# Reading a Helical Binder Against an HTH hxlR-type Domain

Target, an archaeal HTH hxlR-type domain-containing protein: MSGKSELCRRDICAVIKAVRKLGSEWRILISYYLLDNPLRFNDLLRKGKPDDLNARTLSRTLKYLQSMGIVERRVTGTEPFSVVYSLTEKGRDLSDILSSYRRWGEKWTPSIVHPLPYMKVKRPLTVRTAS

Starting minibinder, 94 residues: DEAYVERLLDAFDDYFNEQFYNTLGDIYGDDADDRLALFLARKEEMIERFDRAFARASGSSSSALSRLRARFDRLARLFDARYAVLRAAIRARR

## The site

Domains of this family typically bind DNA and regulate transcription. The surface used here combines three kinds of ground. Helices supply F41, N42, L45, A55, R56, S59 and K63. Strands supply R73, V75, S82, V83 and Y85. Loops supply R40, E79, P80 and F81.

Helix 1 of the starting binder does most of the work. Its L8 and A11 rest on the target's P80, and its Y15 covers F81 and V83. Further along, D14 sits against R40 and N42 and hydrogen-bonds to the backbone of F41 and N42. N17 packs on F41 and hydrogen-bonds to N42. E18 forms a salt bridge with R73, hydrogen-bonds to Y85 and packs on F41 and Y85. Y21 lies over F41, A55 and R56, while the backbones of Y21 and N22 hydrogen-bond to S59 and K63. Helix 2 runs alongside with looser contacts.

The structures and the binding outcomes here all come from computation; none has been measured in a laboratory. Each step edits the parent sequence, meaning the best design so far.

## Helix 1 and the target's F41 helix

What does a larger, aromatic side chain do on helix 2, in the edit M46F?

Result: M46F is expected to leave affinity about the same, and the parent sequence stays. Neither M46 nor F46 holds a steady contact with the target, so there is little in the contacts to shift the prediction.

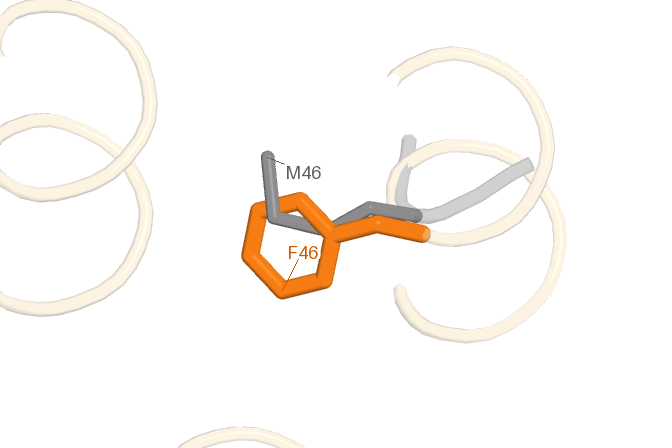
Close-up of M46F, with the old side chain gray and the new one orange; no target residue (blue) is close enough to be drawn. Throughout, dashed lines are the polar contacts of just the one model drawn; the description keeps to bonds found in a majority of the models.

What if four positions change together: L8I, N17H and N22I on helix 1, and R42S on helix 2?

Result: the group is expected to reduce affinity greatly, so the parent sequence stays. The model no longer places the binder with confidence. At stake are L8's packing on P80, N17's contacts with F41 and N42, N22's backbone bond to K63 and R42's light touch on F81. The four edits came together, so the blame can't be divided.

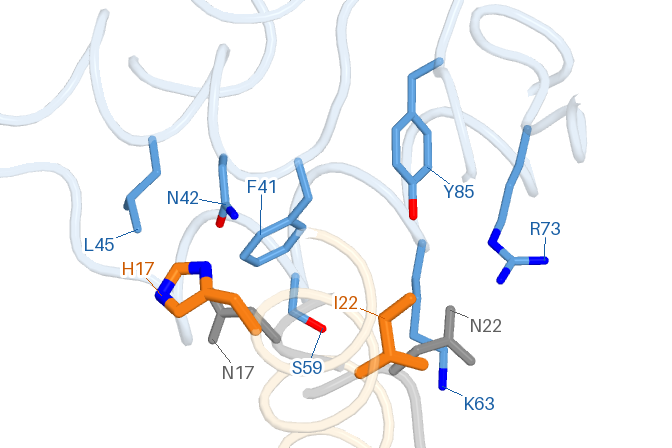
Close-up of N17H and N22I near the target's F41, N42, L45, S59, K63, R73 and Y85.

Can two polar positions on helix 1 be reshaped at once, by D14E and N17T?

Result: a large drop; the pair is expected to reduce affinity greatly and is not kept. D14 held the backbone of F41 and N42, and N17 bonded to N42, but no reliable placement remains in which to look for substitutes. D14E keeps the negative charge on a longer side chain, which perhaps fits less well, though N17T changed too.

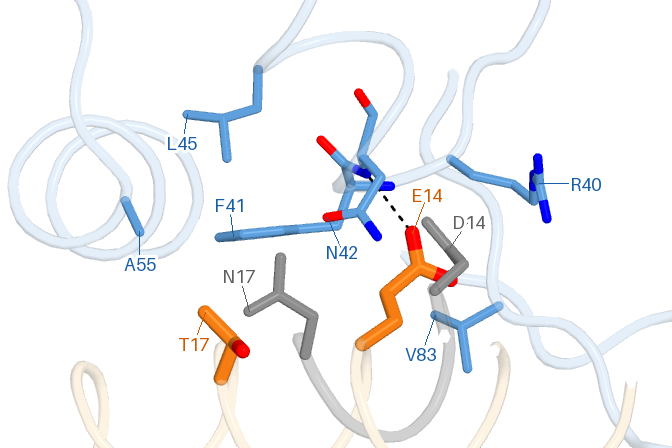
Close-up of D14E and N17T near the target's R40, F41, N42, L45, A55 and V83.

How does the interface take D13F, N17Q and Q19N on helix 1, with R42M on helix 2?

Result: this set is expected to reduce affinity greatly, and the parent sequence stands. D13, Q19 and R42 only graze N42, R73 and F81 respectively, whereas N17 is firmly engaged with F41 and N42. N17Q keeps the amide but lengthens the side chain. Its share of the loss remains unknown.

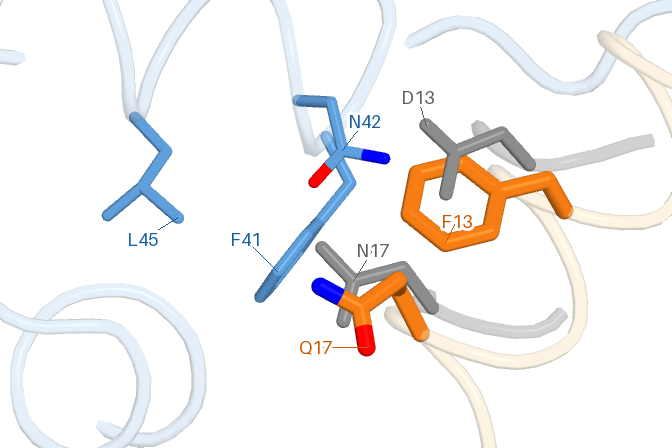
Close-up of N17Q and D13F near the target's F41, N42 and L45.

What does N17Y do alone, replacing a small amide with a large aromatic ring?

Result: N17Y is expected to reduce affinity greatly, and the edit is dropped. Here a single change is responsible. N17 packed on F41 and bonded to N42; with Y17 the model finds no dependable docking. The likely reason is size, since tyrosine is much bulkier than asparagine.

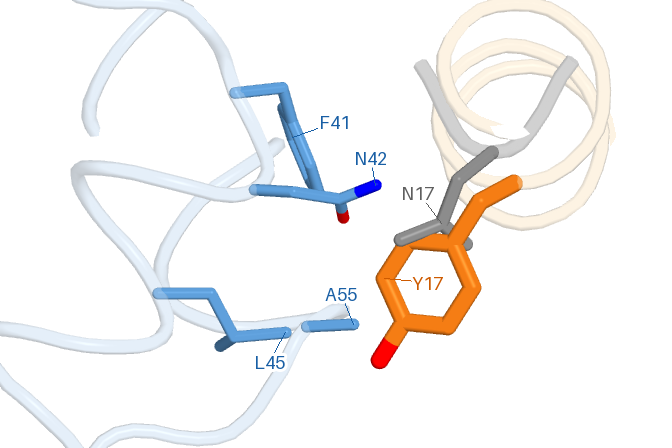
Close-up of N17Y near the target's F41, N42, L45 and A55.

And D14E on helix 1 with R42L on helix 2?

Result: again the prediction falls a long way; the pair is expected to reduce affinity greatly, leaving the parent sequence in place. D14 loses its modelled bonds to the backbone of F41 and N42 along with the confident pose. R42 merely brushed F81. The extra length of glutamate may matter, but R42L is not separated from it.

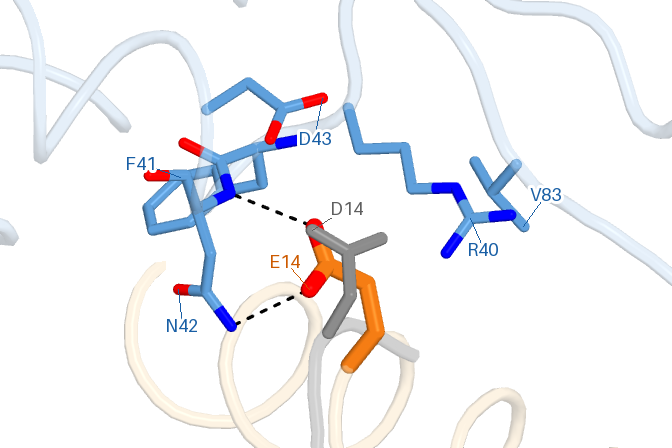
Close-up of D14E near the target's R40, F41, N42, D43 and V83.

## Helix 1 and the strands at R73 and Y85

What happens when charge is reversed on helix 1 by E18K, with R35M on helix 2?

Result: the pair is expected to reduce affinity greatly, and the parent sequence remains. E18 paired with R73 and bonded to Y85, while R35 had no steady contact. A lysine would put positive charge near the positive R73, a plausible cause of the loss, although R35M came with it.

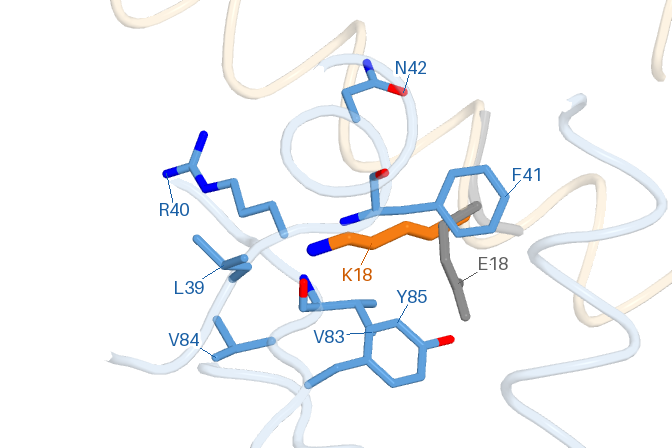
Close-up of E18K, laid onto the earlier design's pose, near the target's L39, R40, F41, N42, V83, V84 and Y85.

Can greasier side chains serve on helix 1, with D14W, E18M and Y21I, plus D26E in the loop after it?

Result: the four edits together are expected to reduce affinity greatly and are not carried forward. They replace D14's bonds to the F41 and N42 backbone, E18's salt bridge with R73 and Y21's packing on F41, A55 and R56. D26 only skims K63. Losing two acids near R40 and R73 probably hurts, but no single edit can be singled out.

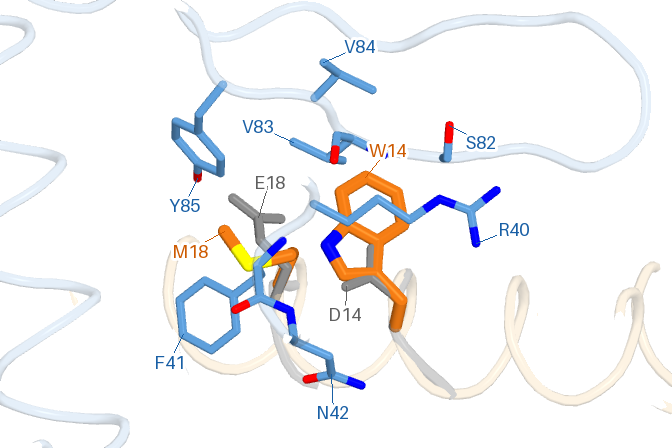
Close-up of D14W and E18M, laid onto the earlier design's pose, near the target's R40, F41, N42, S82, V83, V84 and Y85.

Does N17D, close to asparagine in size but negatively charged, work on helix 1?

Result: N17D is expected to reduce affinity greatly, so the parent sequence is unchanged. This is another single edit. The contacts with F41 and N42 go with the confident pose. Because size barely changes, swapping the neutral amide for a charge is the likely problem.

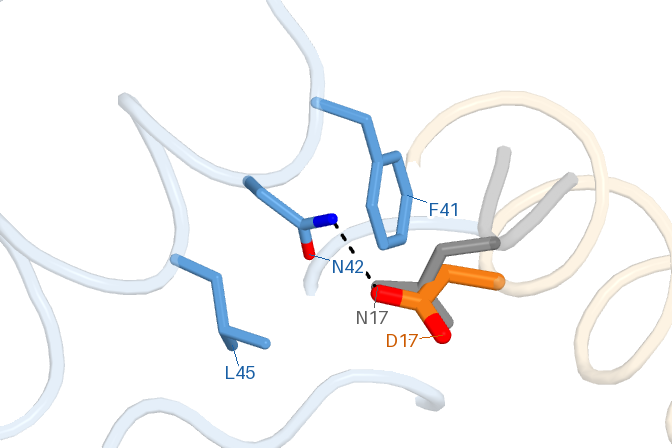
Close-up of N17D near the target's F41, N42 and L45.

What does E45W bring to helix 2, where an acid gives way to a large aromatic?

Result: E45W is expected to leave affinity about the same, and the parent sequence is kept. E45 hardly reached F81, whereas W45 packs on it. The contacts don't explain why this added packing earns nothing in the prediction.

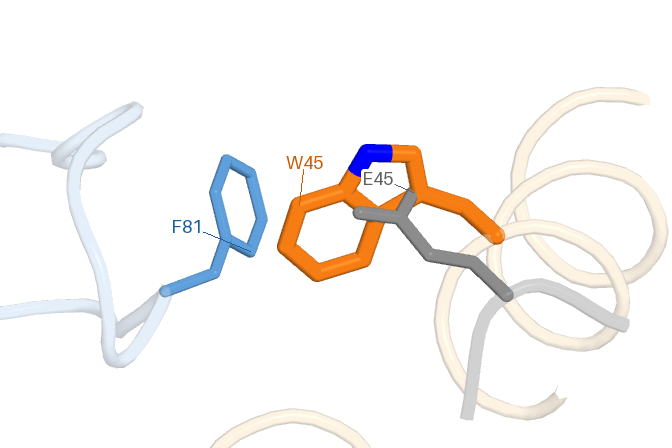
Close-up of E45W near the target's F81.

How does helix 1 fare with E18R alone?

Result: E18R is expected to reduce affinity greatly, and it is discarded. E18 bridged to R73, bonded to Y85 and packed on F41 and Y85. Arginine brings positive charge to a spot facing positive R73, so repulsion is the likely reason the model loses its confident fit.

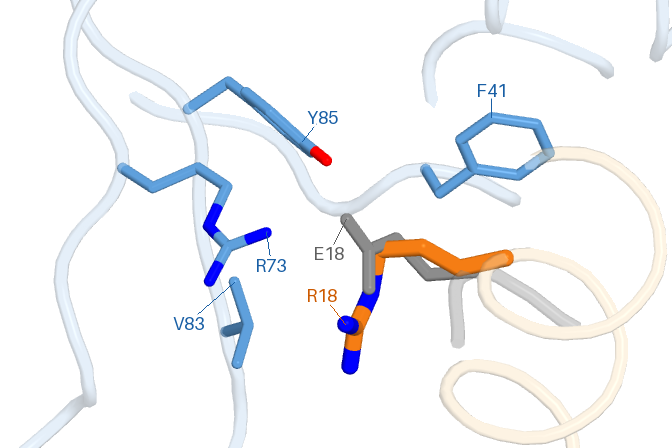
Close-up of E18R near the target's F41, R73, V83 and Y85.

What of L8I and E18K, both on helix 1?

Result: the two are expected to reduce affinity greatly, and the parent sequence holds its place. L8 leaned on P80, and E18 paired with R73. The reversed charge at 18 is a reasonable suspect, but the step doesn't isolate it from L8I.

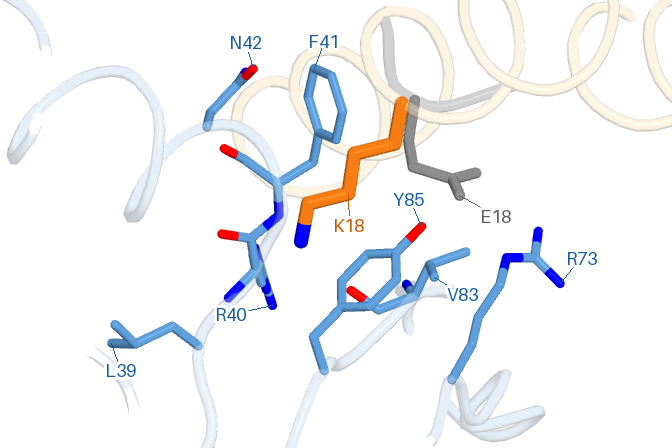
Close-up of E18K, laid onto the earlier design's pose, near the target's L39, R40, F41, N42, R73, V83 and Y85.

Can a shorter acid stand in through E18D, alongside R7W on helix 1 and R42M and R49E on helix 2?

Result: the set is expected to reduce affinity greatly and is rejected. E18D keeps the charge but shortens the side chain, which may weaken its hold on R73 and Y85. R7, R42 and R49 had only light contact with the E79 to F81 loop. With four changes, the cause stays open.

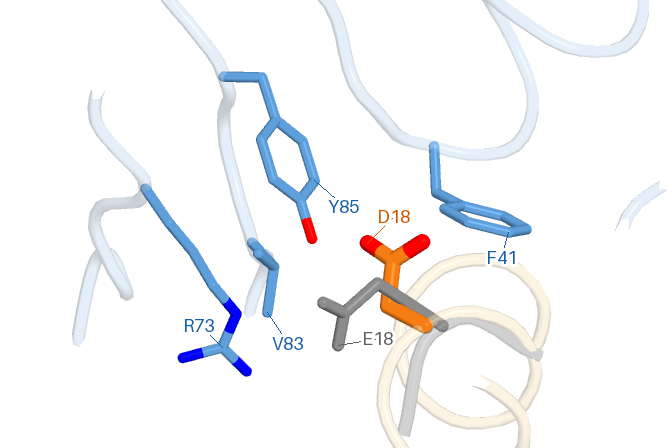
Close-up of E18D, laid onto the earlier design's pose, near the target's F41, R73, V83 and Y85.

## Helix 1 beside R40 and N42

What if D14 on helix 1 is cut back to a small, uncharged side chain by D14A?

Result: D14A is expected to reduce affinity, a plain loss rather than a collapse, and the parent sequence stays. A14 still packs on R40 and N42, but the hydrogen bonds to the backbone of F41 and N42 are gone. Alanine has no polar group in its side chain to make them.

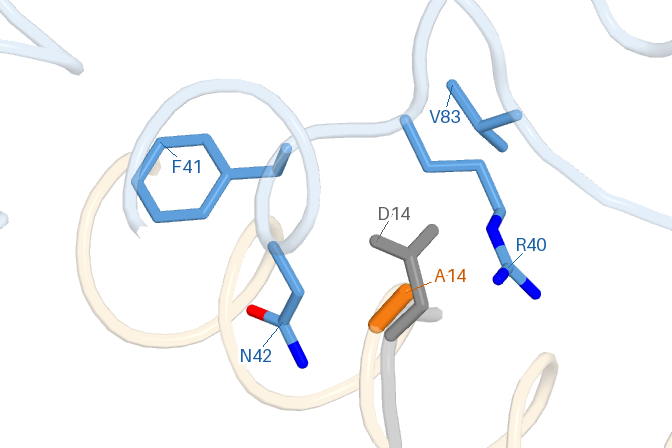
Close-up of D14A near the target's R40, F41, N42 and V83.

What do D14E and N17S on helix 1 do together with R35M and R42Q on helix 2?

Result: this group is expected to reduce affinity greatly, so nothing is carried forward. D14 and N17 supplied the bonds to F41 and N42, and the variant has no trustworthy pose to show what replaces them. R35 and R42 contributed little direct contact. The effects of the four can't be told apart.

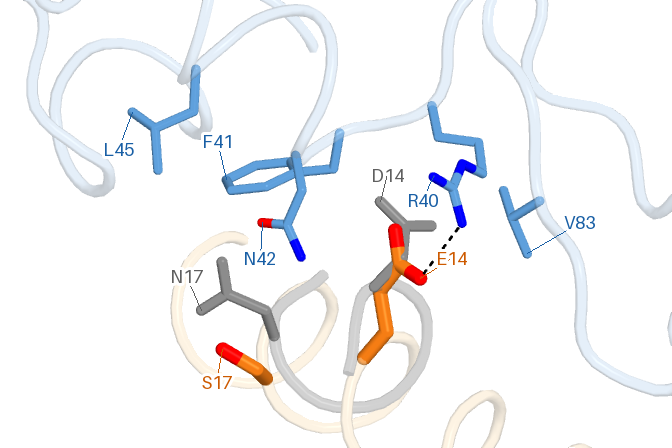
Close-up of D14E and N17S near the target's R40, F41, N42, L45 and V83.

## The E79 to F81 loop

What does A11S do on helix 1, adding a hydroxyl where there was only a methyl?

Result: A11S is expected to enhance affinity, and it becomes part of the new parent sequence. A11 packed on P80; S11 instead hydrogen-bonds to the backbone of F81. The gain probably comes from that polar contact, which alanine's side chain can't make.

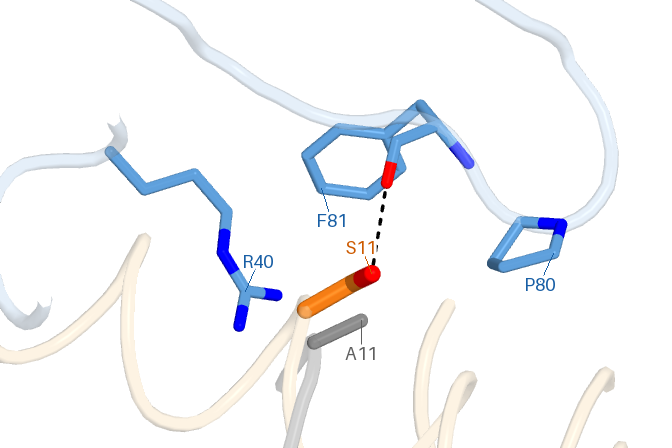
Close-up of A11S near the target's R40, P80 and F81.

How do M46F and R49H on helix 2 behave with G29R and S61P in loops?

Result: the four are expected to enhance affinity, and all become part of the parent sequence. F46 now packs on P80 and F81. R49 gives up a bond to the backbone of T78 and packing on E79, while H49 packs on P80. R29 and P61 have no steady contact. Elsewhere, Y15 gains S82 and E18 gains V83, but S11 loses its bond to F81. More aromatic surface against the loop may help; the credit belongs to the group.

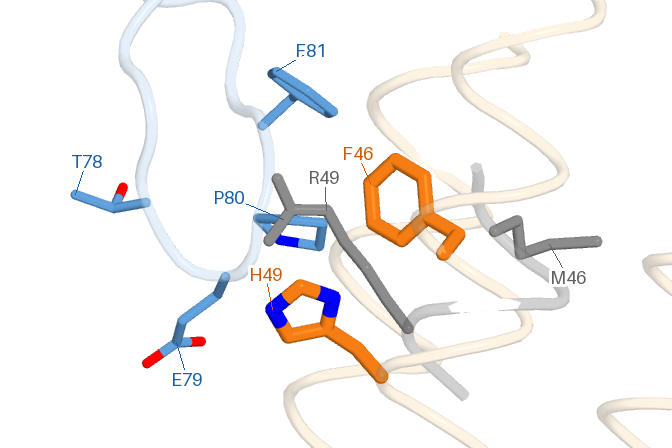
Close-up of R49H and M46F near the target's T78, E79, P80 and F81.

What do T23I on helix 1 and E45V on helix 2 do, each trading a polar side chain for a greasy one?

Result: the pair is expected to enhance affinity and is carried into the parent sequence. E45 packed on F81 alone, and V45 packs on both P80 and F81. I23, like T23, has no steady contact. A nonpolar side chain suits this nonpolar patch, though T23I may also contribute.

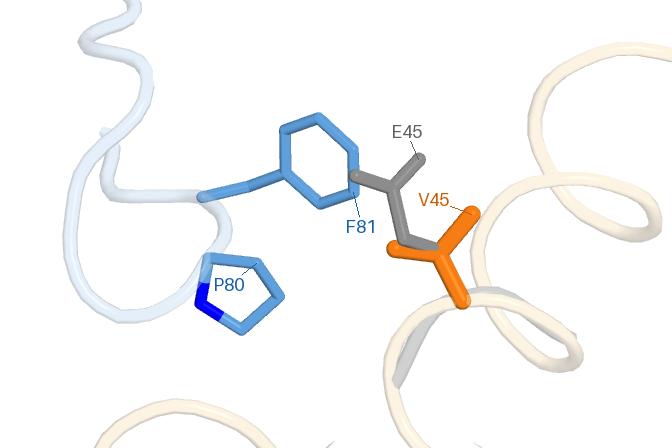
Close-up of E45V near the target's P80 and F81.

## Helix 1 between strand and helix

What remains when two large side chains on helix 1 are trimmed by E18G and Y21S?

Result: the pair is expected to reduce affinity greatly, and the parent sequence stays. E18 held R73 and Y85 and packed on F41 and V83; Y21 covered A55 and R56. The small replacements offer far less to hold on with, a likely reason the model loses its confident pose, but the two losses are not separated.

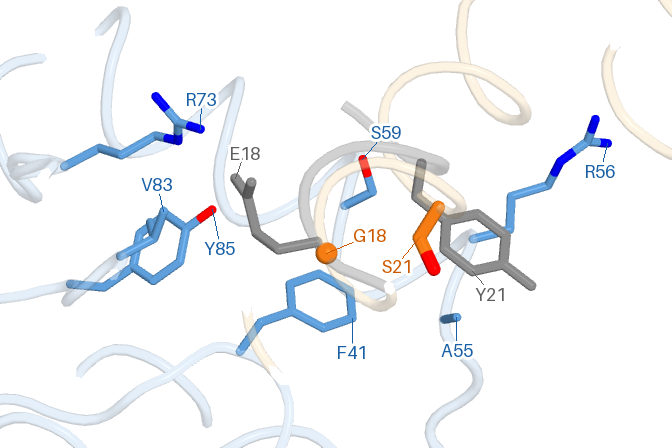
Close-up of Y21S and E18G near the target's F41, A55, R56, S59, R73, V83 and Y85.

The best design overall is therefore the parent sequence carrying A11S, G29R, M46F, R49H, S61P, T23I and E45V. It is predicted to bind far better than the start.

Final design: DEAYVERLLDSFDDYFNEQFYNILGDIYRDDADDRLALFLARKEVFIEHFDRAFARASGSPSSALSRLRARFDRLARLFDARYAVLRAAIRARR

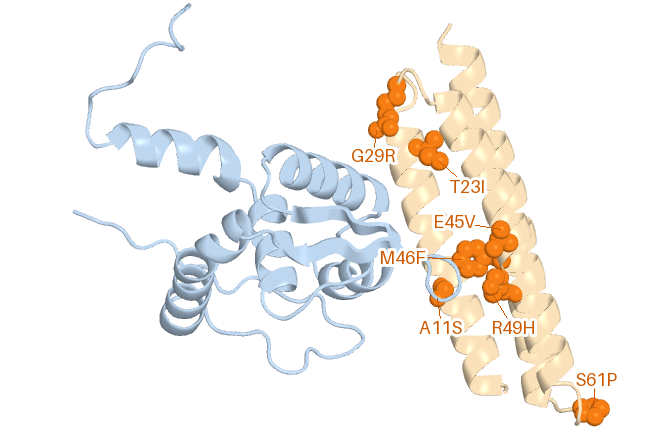
The whole final complex, target pale blue and binder pale orange, with the side chains that differ from the start as orange spheres.

## What this target wants from a binder

The predictions favor leaving the polar center of helix 1 alone. Position 17 wants asparagine, against F41 and N42: tyrosine and aspartate each fail alone, and every group that changes N17 falls greatly. Position 18 wants glutamate, facing R73 and Y85. Arginine fails there alone; lysine, methionine, aspartate and glycine fail only in company, so their own effects are less certain.

Position 14 favors aspartate, which reaches the backbone of F41 and N42. Alanine alone costs affinity in the model, and glutamate appears only in groups that do much worse. Y21 offers a broad surface to A55 and R56, and both groups that replace it fail, though neither isolates it.

The P80 and F81 loop is more open to change. A small hydroxyl at position 11 is favored on its own. On helix 2, nonpolar or aromatic side chains at 45, 46 and 49 accompany predicted gains, but only within groups: M46F alone changes nothing, and neither does E45W. Added packing is therefore no guarantee of a gain.

What to avoid, on these predictions, is positive charge facing R73, and any change in size or charge at N17.